# Mutating a minibinder against an isochorismatase-like protein

The target is an isochorismatase-like domain-containing protein from leotiomyceta, possibly a single domain of it: MAAALFVIDVQNDLATDPATRIPHASRINTSGEKIISAARAALQRAENNNTSSRLKTIVFVQHEEKPEDGTLVRGSDPWKLVFEPLPGDARERLVAKWTRDTFESNPDLASELKASGIEEIIAFGIQSECCVESTCAGALAAGFRVTLLSGAHSTYDNGAKKAEELEREVEERLRLKGAKVVPWEEVVAAWP

The starting minibinder has 63 residues: STAEDERKLLELALEDVNLFPGDFDDTSETNPRYAGLDPEVVWRFSNKMRRALLRGLYAVSQQ

Co-folded model of the target and the binder:
């Protein structure tokens, strides 16, 4: 019953840069820091106690764009992660993508995670209706259970529709596809 | 002023980008406005334009 935590596209252009960041960047940065800190503590406690942990790995997903397609160009400041994997920790890995669905860019990823015993993907990040939704749907289609962390994903406004409304619509669509949607605070509190 | 007019034009353009279905539940497969277009291209173009326009708005606000 092992899970991987997916930190999806929390990158400077979307989460930090005042010129381009999403309206709720502060909420995503704050919740992301707390979620990742709790995940790292849970992994460390399992190691210290020589016990298995339900959470097995943290996957930092980093979107890449060609210069003609956008600003998230590999090596550029806009492309840099806000939260980076710990160097040298095999339980934390970086996964690049150039499609909305992480699994489409990484056709071996699902089988690799399953071989590690992963049965569940716990996800948060940016943008709710783009990369977050597509990666969650891709995970469902690949046979994983999916938990989307409510409160820890967001996006841009779309016309008169505010980011918060888009968050709720994504959550409902994913529930209808079989994902669980759980407040991030409840999920991290359940990690031993 | 020139800066105020430019800001307003950028805001209007941003509304037009937000009229593209930049989300995935109403993409080119079922939306007749985008019929025949590759959904990945529609998504990339919409995101590219949105961030460029937001950057433009920010630049004007610093004048």
């Amino acid at each position: 019953m092992a899970a991987a935590l997916f930190v999806i596209d929390v990158q400077n252009d979307l989460a930090t840069d005042p010129a381009t960041r999403i309206p709720h960047a502060s909420r995503i940065n704050t919740s992301g820091e707390k979620i990742i800190s709790a995940a790292r503590a849970a992994l460390q406690r399992a190691e210290n106690n020589n016990t298995s942990s339900r959470l097995k790995t943290i996957v930092f997903v980093q979107h890449e764009e060609k210069p003609e397609d956008g600003t998230l160009v590999r090596g550029s400041d806009p492309w840099k992660l806000v939260f980076e994997p710990l160097p040298g920790d095999a339980r934390e890995r970086l996964v690049a993508k150039w499609t909305r669905d992480t699994f489409e860019s990484n056709p071996d990823l699902a089988s690799e995670l399953k071989a590690s015993g992963i049965e569940e993907i716990i996800a948060f990040g940016i943008q709710s209706e783009c990369c977050v939704e597509s990666t969650c749907a891709g995970a469902l289609a690949a046979g994983f259970r999916v938990t989307l962390l409510s409160g820890a994903h967001s996006t841009y406004d779309n016309g008169a529709k505010k980011a918060e409304e888009l968050e709720r619509e994504v959550e409902e669509r994913l529930r209808l596809k079989g994902a669980k949607v759980v407040p991030w605070e409840e999920v991290v509190a359940a990690w031993p | 002023s020139t800066a105020e007019d430019e800001r307003k034009l950028l805001e209007l353009a941003l509304e037009d980008v937000n009229l593209f279905p930049g989300d995935f539940d109403d993409t080119s497969e079922t939306n007749p406005r985008y019929a025949g277009l590759d959904p990945e291209v529609v998504w990339r173009f919409s995101n590219k334009m949105r961030r460029a326009l937001l950057r433009g708005l920010y630049a004007v606000s610093q004048q």

The site is rich in loops and charged residues. The target offers acidic side chains such as Asp13, Glu65 and Asp69, basic ones at Arg100 and Arg173, and packing surfaces at Pro18, Cys130 and Tyr156. The binder meets it mainly through helix 2, with help from helix 1.

All structures and binding effects here are computational predictions, with no experimental measurement behind them. Each mutant is built on the best design so far, the incumbent, and compared with it.

## E29D

What happens when the binder's loop residue Glu29 shortens to aspartate?

Result: E29D is computed to be neutral. The charge is preserved and neither side chain has a lasting contact with the target. The starting design remains the incumbent.

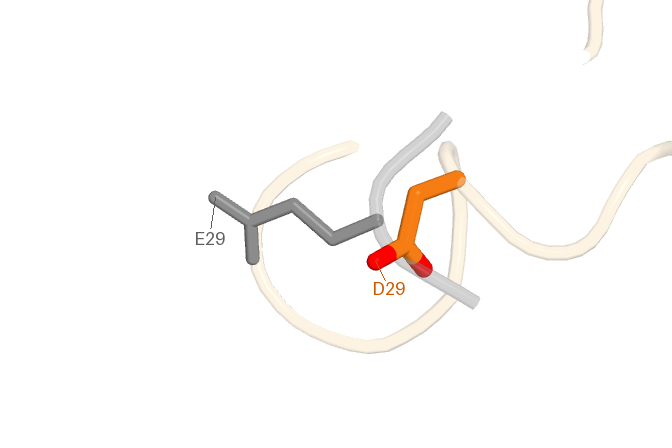
E29D in close-up, with the old side chain gray and the new one orange; target residues, blue in other close-ups, are too distant to be drawn. Only one of the repeated predictions is pictured each time, with dashes for its possible hydrogen bonds; the discussion ignores those that don't recur across predictions.

## R55Q

How does glutamine compare with Arg55 in the binder's helix 2?

Result: R55Q is computed to be unfavorable. Arg55 forms a salt bridge with target Asp13 and rests against target Thr20. The mutant cannot be placed reliably on the target, but glutamine has no charge, so losing the salt bridge is a likely cause.

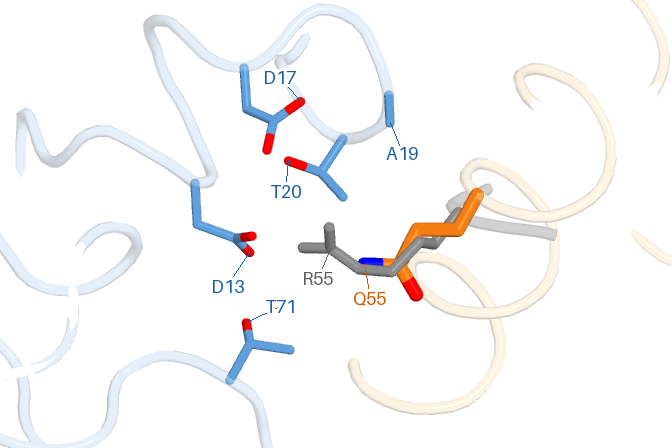
R55Q with target Asp13, Asp17, Ala19, Thr20 and Thr71.

## N47Q

Does lengthening binder Asn47, also in helix 2, to glutamine matter?

Result: The computed effect is favorable, and N47Q joins the incumbent. Asn47 only grazes target Gln127 and Cys130, whereas Gln47 hydrogen-bonds to Gln127. The extra methylene probably brings the amide within reach.

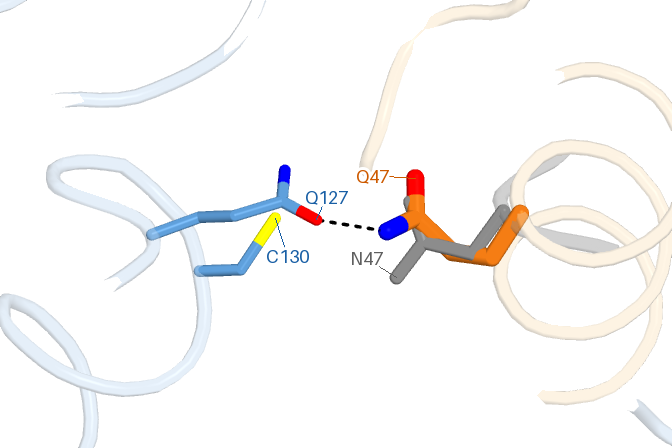
N47Q beside target Gln127 and Cys130.

## E40D and R51K

What if two helix 2 residues, Glu40 and Arg51, keep their charges but become aspartate and lysine?

Result: The pair is computed to be unfavorable. Glu40 has a salt bridge with target Arg100, while the shorter Asp40 finds no regular partner. Arg51 bridges target Asp13 and Glu65; Lys51 keeps only the Asp13 bridge and packs against target Thr20 and Tyr156. Binder Arg44 gains contact with target Asp69, but the lost bridges appear to outweigh the new packing. Either mutation could be responsible.

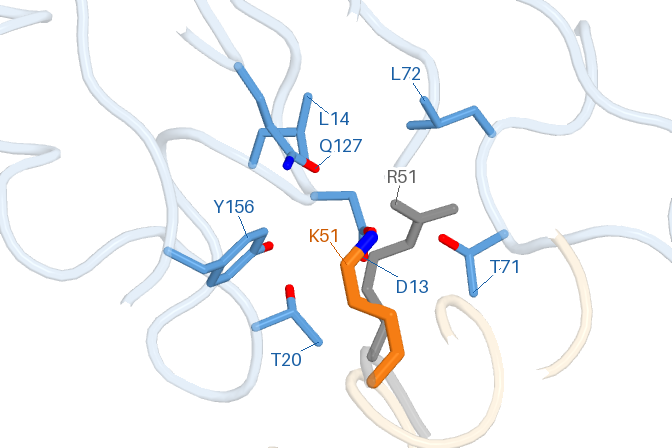
R51K among target residues including Asp13, Thr20 and Tyr156.

## Q47Y and K48Y

How do tyrosines fare in place of binder Gln47 and Lys48?

Result: Together they are computed to be strongly unfavorable. In the incumbent, Gln47 hydrogen-bonds to target Gln127, while Lys48 hydrogen-bonds to the backbone of target Glu68 and lies against Asp69. Bulky rings may suit these polar contacts poorly, though the mutant's binding geometry is too uncertain to show this.

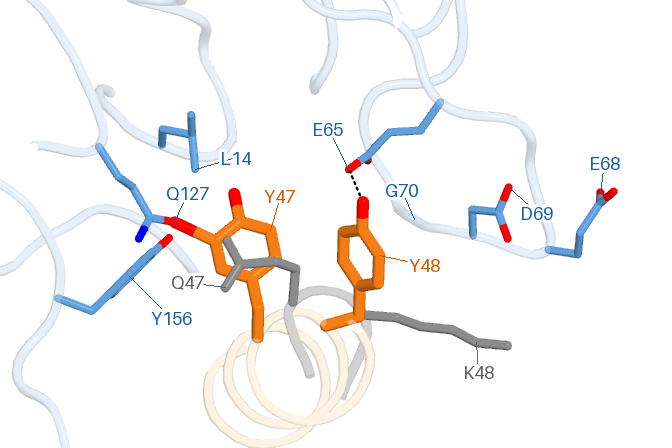
Q47Y and K48Y with target residues including Glu68, Asp69 and Gln127.

## P21I and N31D

What follows when binder Pro21 in helix 1 becomes isoleucine and loop residue Asn31 becomes aspartate?

Result: This mutant is computed to be favorable, and both mutations carry forward. Neither position touches the target consistently, before or after. Elsewhere, binder Leu19 now packs against target Gly159, and the backbone of binder Pro39 hydrogen-bonds to target Arg100. Binder Asp25 also approaches the like-charged target Glu129. A shift in how the binder sits could explain the gain, but neither mutation can be credited alone.

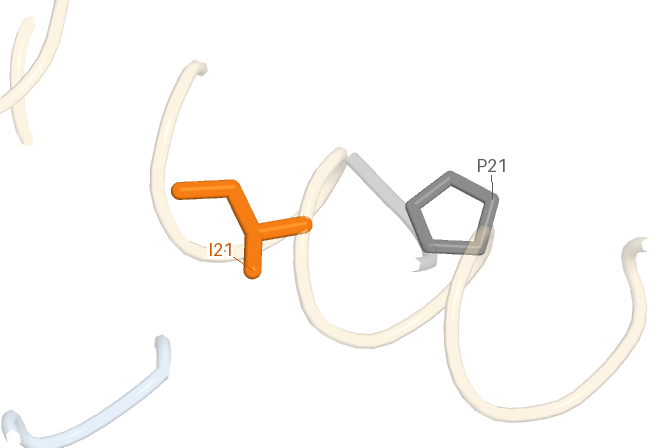
P21I, with no target residue near enough to draw.

## S28P and Q47N

What does proline at binder loop residue Ser28 do, combined with returning Gln47 to asparagine?

Result: Computed to be favorable, this combination becomes the incumbent. Position 28 makes no sustained target contact in either form, and position 47 trades its hydrogen bond for a light touch on target Gln127 and Cys130.

Binder Asp25 gains a salt bridge with target Arg173. It now packs against target Glu129, with its charge near Glu133 instead. Meanwhile, binder Pro39 loses its backbone hydrogen bond and binder Trp43 leaves target His63. Since glutamine was earlier preferred at 47, the proline may supply the benefit by stiffening the loop, but it is not tested alone.

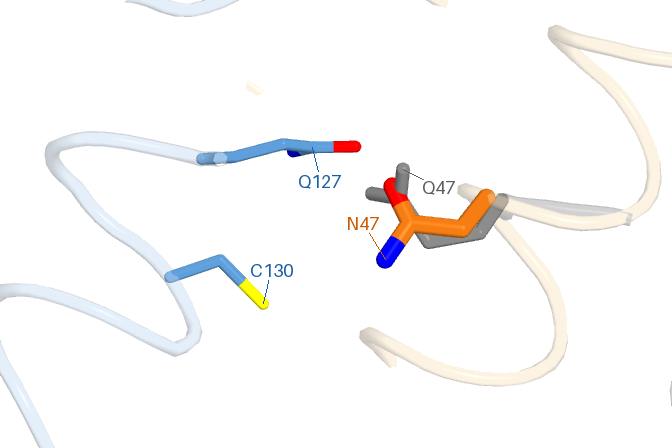
Q47N beside target Gln127 and Cys130.

## D26R and E40L

What if binder Asp26 in helix 1 turns into arginine and Glu40 into leucine?

Result: The computed effect is strongly unfavorable. Asp26 forms a salt bridge with target Lys161, whereas Arg26 puts a like charge beside it. Glu40 holds target Arg100 through a salt bridge, a backbone hydrogen bond and packing; Leu40 retains only the packing against target Thr99. Binder Asp25 also loses target Arg173. Broken charge pairs on both helices probably account for the drop.

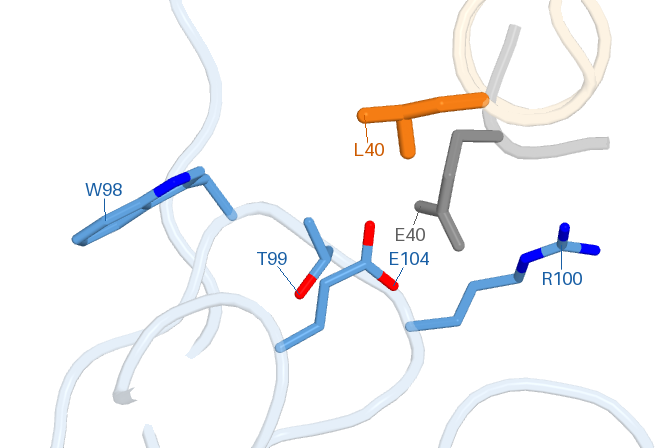
E40L with target Trp98, Thr99, Arg100 and Glu104.

## D25N

How does the binder respond when Asp25 in helix 1 becomes uncharged asparagine?

Result: D25N is computed to be unfavorable. The salt bridge with target Arg173 disappears, and Asn25 merely brushes target Glu129. Binder Arg51 also loses its packing against target Leu14 and Thr20. Because the two side chains are similar in size, the negative charge seems valuable here despite the nearby target Glu133.

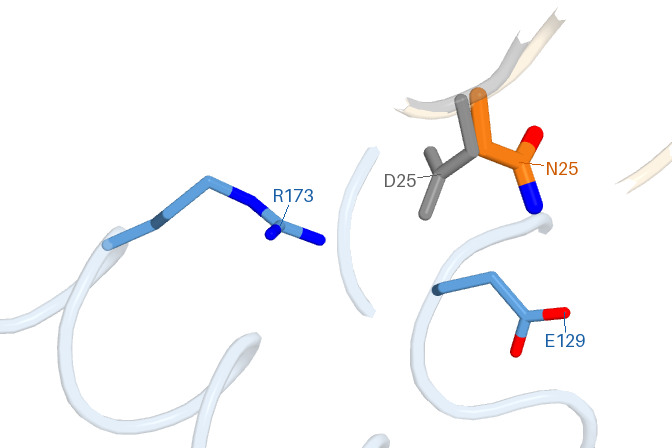
D25N with target Glu129 and Arg173.

## G22A and D25N

What if D25N comes with alanine in place of binder Gly22, in the same helix?

Result: This pair is computed to be strongly unfavorable. Position 25 again loses target Arg173; in addition, binder Asp26 loses its bridge to target Lys161 and binder Trp43 parts from target Glu129. Comparison with D25N alone suggests that alanine adds to the cost. Its own contacts do not explain why, since both glycine and alanine only skim target Asn158.

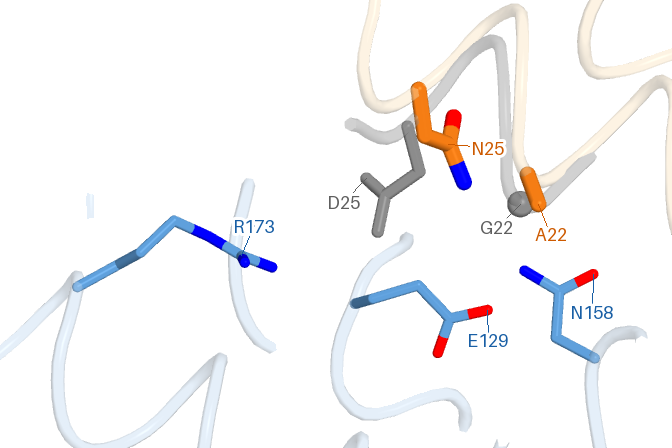
G22A and D25N with target Glu129, Asn158 and Arg173.

## R50I and R55N

How do isoleucine and asparagine serve in place of Arg50 and Arg55 on binder helix 2?

Result: The double mutation is computed to be strongly unfavorable. Arg50 lies against target Tyr156, while Arg55 bridges target Asp13 and Asp17 and contacts Thr20. No dependable arrangement emerges for the mutant. As with R55Q, removing a positive charge from this acidic patch is a plausible cause, though R50I may contribute.

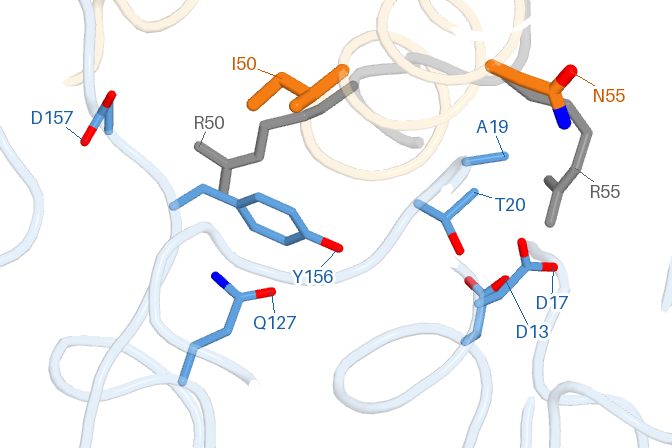
R50I and R55N with target residues including Asp13, Asp17, Thr20 and Tyr156.

## W43F and N47R

What happens when binder Trp43 in helix 2 becomes phenylalanine and Asn47 becomes arginine?

Result: The computed outcome is strongly unfavorable. Phe43 keeps tryptophan's contacts with target Arg100 and Cys130 but loses Glu129, which now forms a salt bridge with binder Arg47. Binder Asp25 loses target Arg173, and its charge ends up near Glu129. The new salt bridge apparently cannot offset the disruption around it.

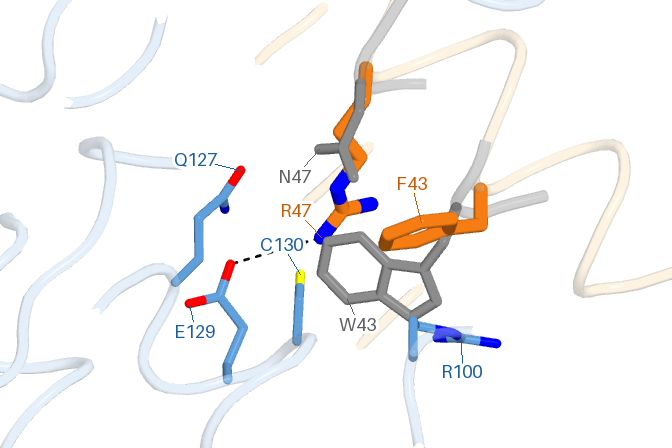
W43F and N47R with target Arg100, Gln127, Glu129 and Cys130.

## P39M

Does methionine in place of Pro39, in binder helix 2, change anything?

Result: P39M is computed to be strongly unfavorable. Both residues make only glancing contact with target Arg100, so the local contacts offer no explanation. Further away, binder Trp43 exchanges target Glu129 for His63 and Cys131, and binder Asp25 loses target Arg173. Proline's restricted backbone may help position the helix.

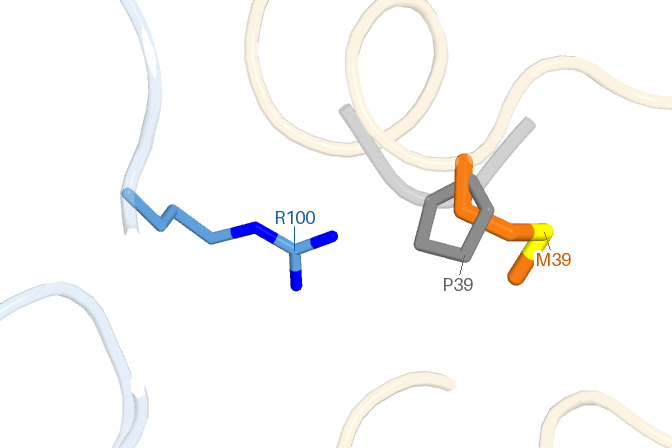
P39M beside target Arg100.

## D25A and E40V

What about nonpolar alanine and valine at binder Asp25 and Glu40?

Result: These mutations are jointly computed to be strongly unfavorable. Neither new residue stays in contact with the target, so the bridges to target Arg173 and Arg100 vanish. Binder Trp43 and Arg51 lose some packing too. This fits the earlier hints that both positions need acids able to reach their arginine partners.

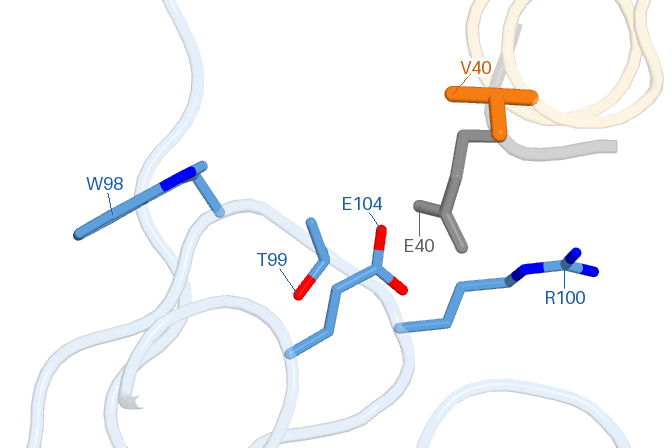
E40V with target Trp98, Thr99, Arg100 and Glu104.

## D26E and W43F

How does W43F fare when binder Asp26 also lengthens to glutamate?

Result: The combination is computed to be unfavorable. Glu26 keeps the bridge to target Lys161 and no longer sits near the like-charged target Glu169. However, Phe43 again lacks contact with target Glu129, and binder Asp25 again loses target Arg173. Both W43F mutants share these losses, which suggests that the larger ring matters, although neither isolates it.

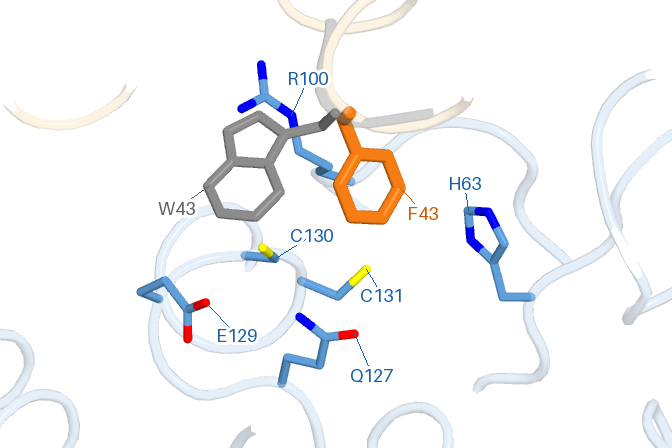
W43F among target residues including Arg100, Glu129 and Cys130.

## The final design: P21I, S28P and N31D

The best design overall is the incumbent formed by S28P and Q47N: STAEDERKLLELALEDVNLFIGDFDDTPETDPRYAGLDPEVVWRFSNKMRRALLRGLYAVSQQ

Relative to the start, it is computed to be strongly favorable, and its interface is predicted with confidence. Binder position 47 is asparagine again, leaving P21I, S28P and N31D as the only differences. None holds a steady contact with the target, so their effect is presumably indirect.

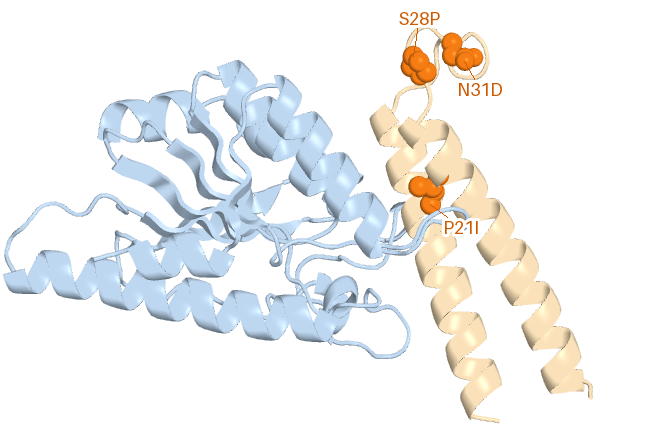
The final complex, with the target pale blue, the binder pale orange and side chains that differ from the start as orange spheres.

## What this target wants

The predictions favor matched charges. On binder helix 2, Arg51 pairs with target Asp13 and Glu65, Arg55 with target Asp13 and Asp17, and Arg44 with target Asp69, while Lys48 reaches the backbone of target Glu68. The target's Arg173, Lys161 and Arg100 call for acids at binder positions 25, 26 and 40, respectively, with glutamate's length apparently needed at 40.

For packing, the models favor a large aromatic at binder position 43, against target Arg100, Glu129 and Cys130. Binder Arg50 and Leu54 cover target Tyr156, binder Tyr58 meets target Pro18 and Ala19, and binder Asn18 meets target Asn158, though none is tested individually. A modest amide suits binder position 47. Away from the main contacts, the predictions support keeping binder Gly22 and Pro39 alongside Ile21, Pro28 and Asp31.

The predictions argue against neutralizing or reversing paired charges and, more tentatively, against bulky residues at binder positions 47 and 48. They also favor checking the whole interface after each mutation, since the bridge from binder Asp25 to target Arg173 repeatedly breaks when other positions change.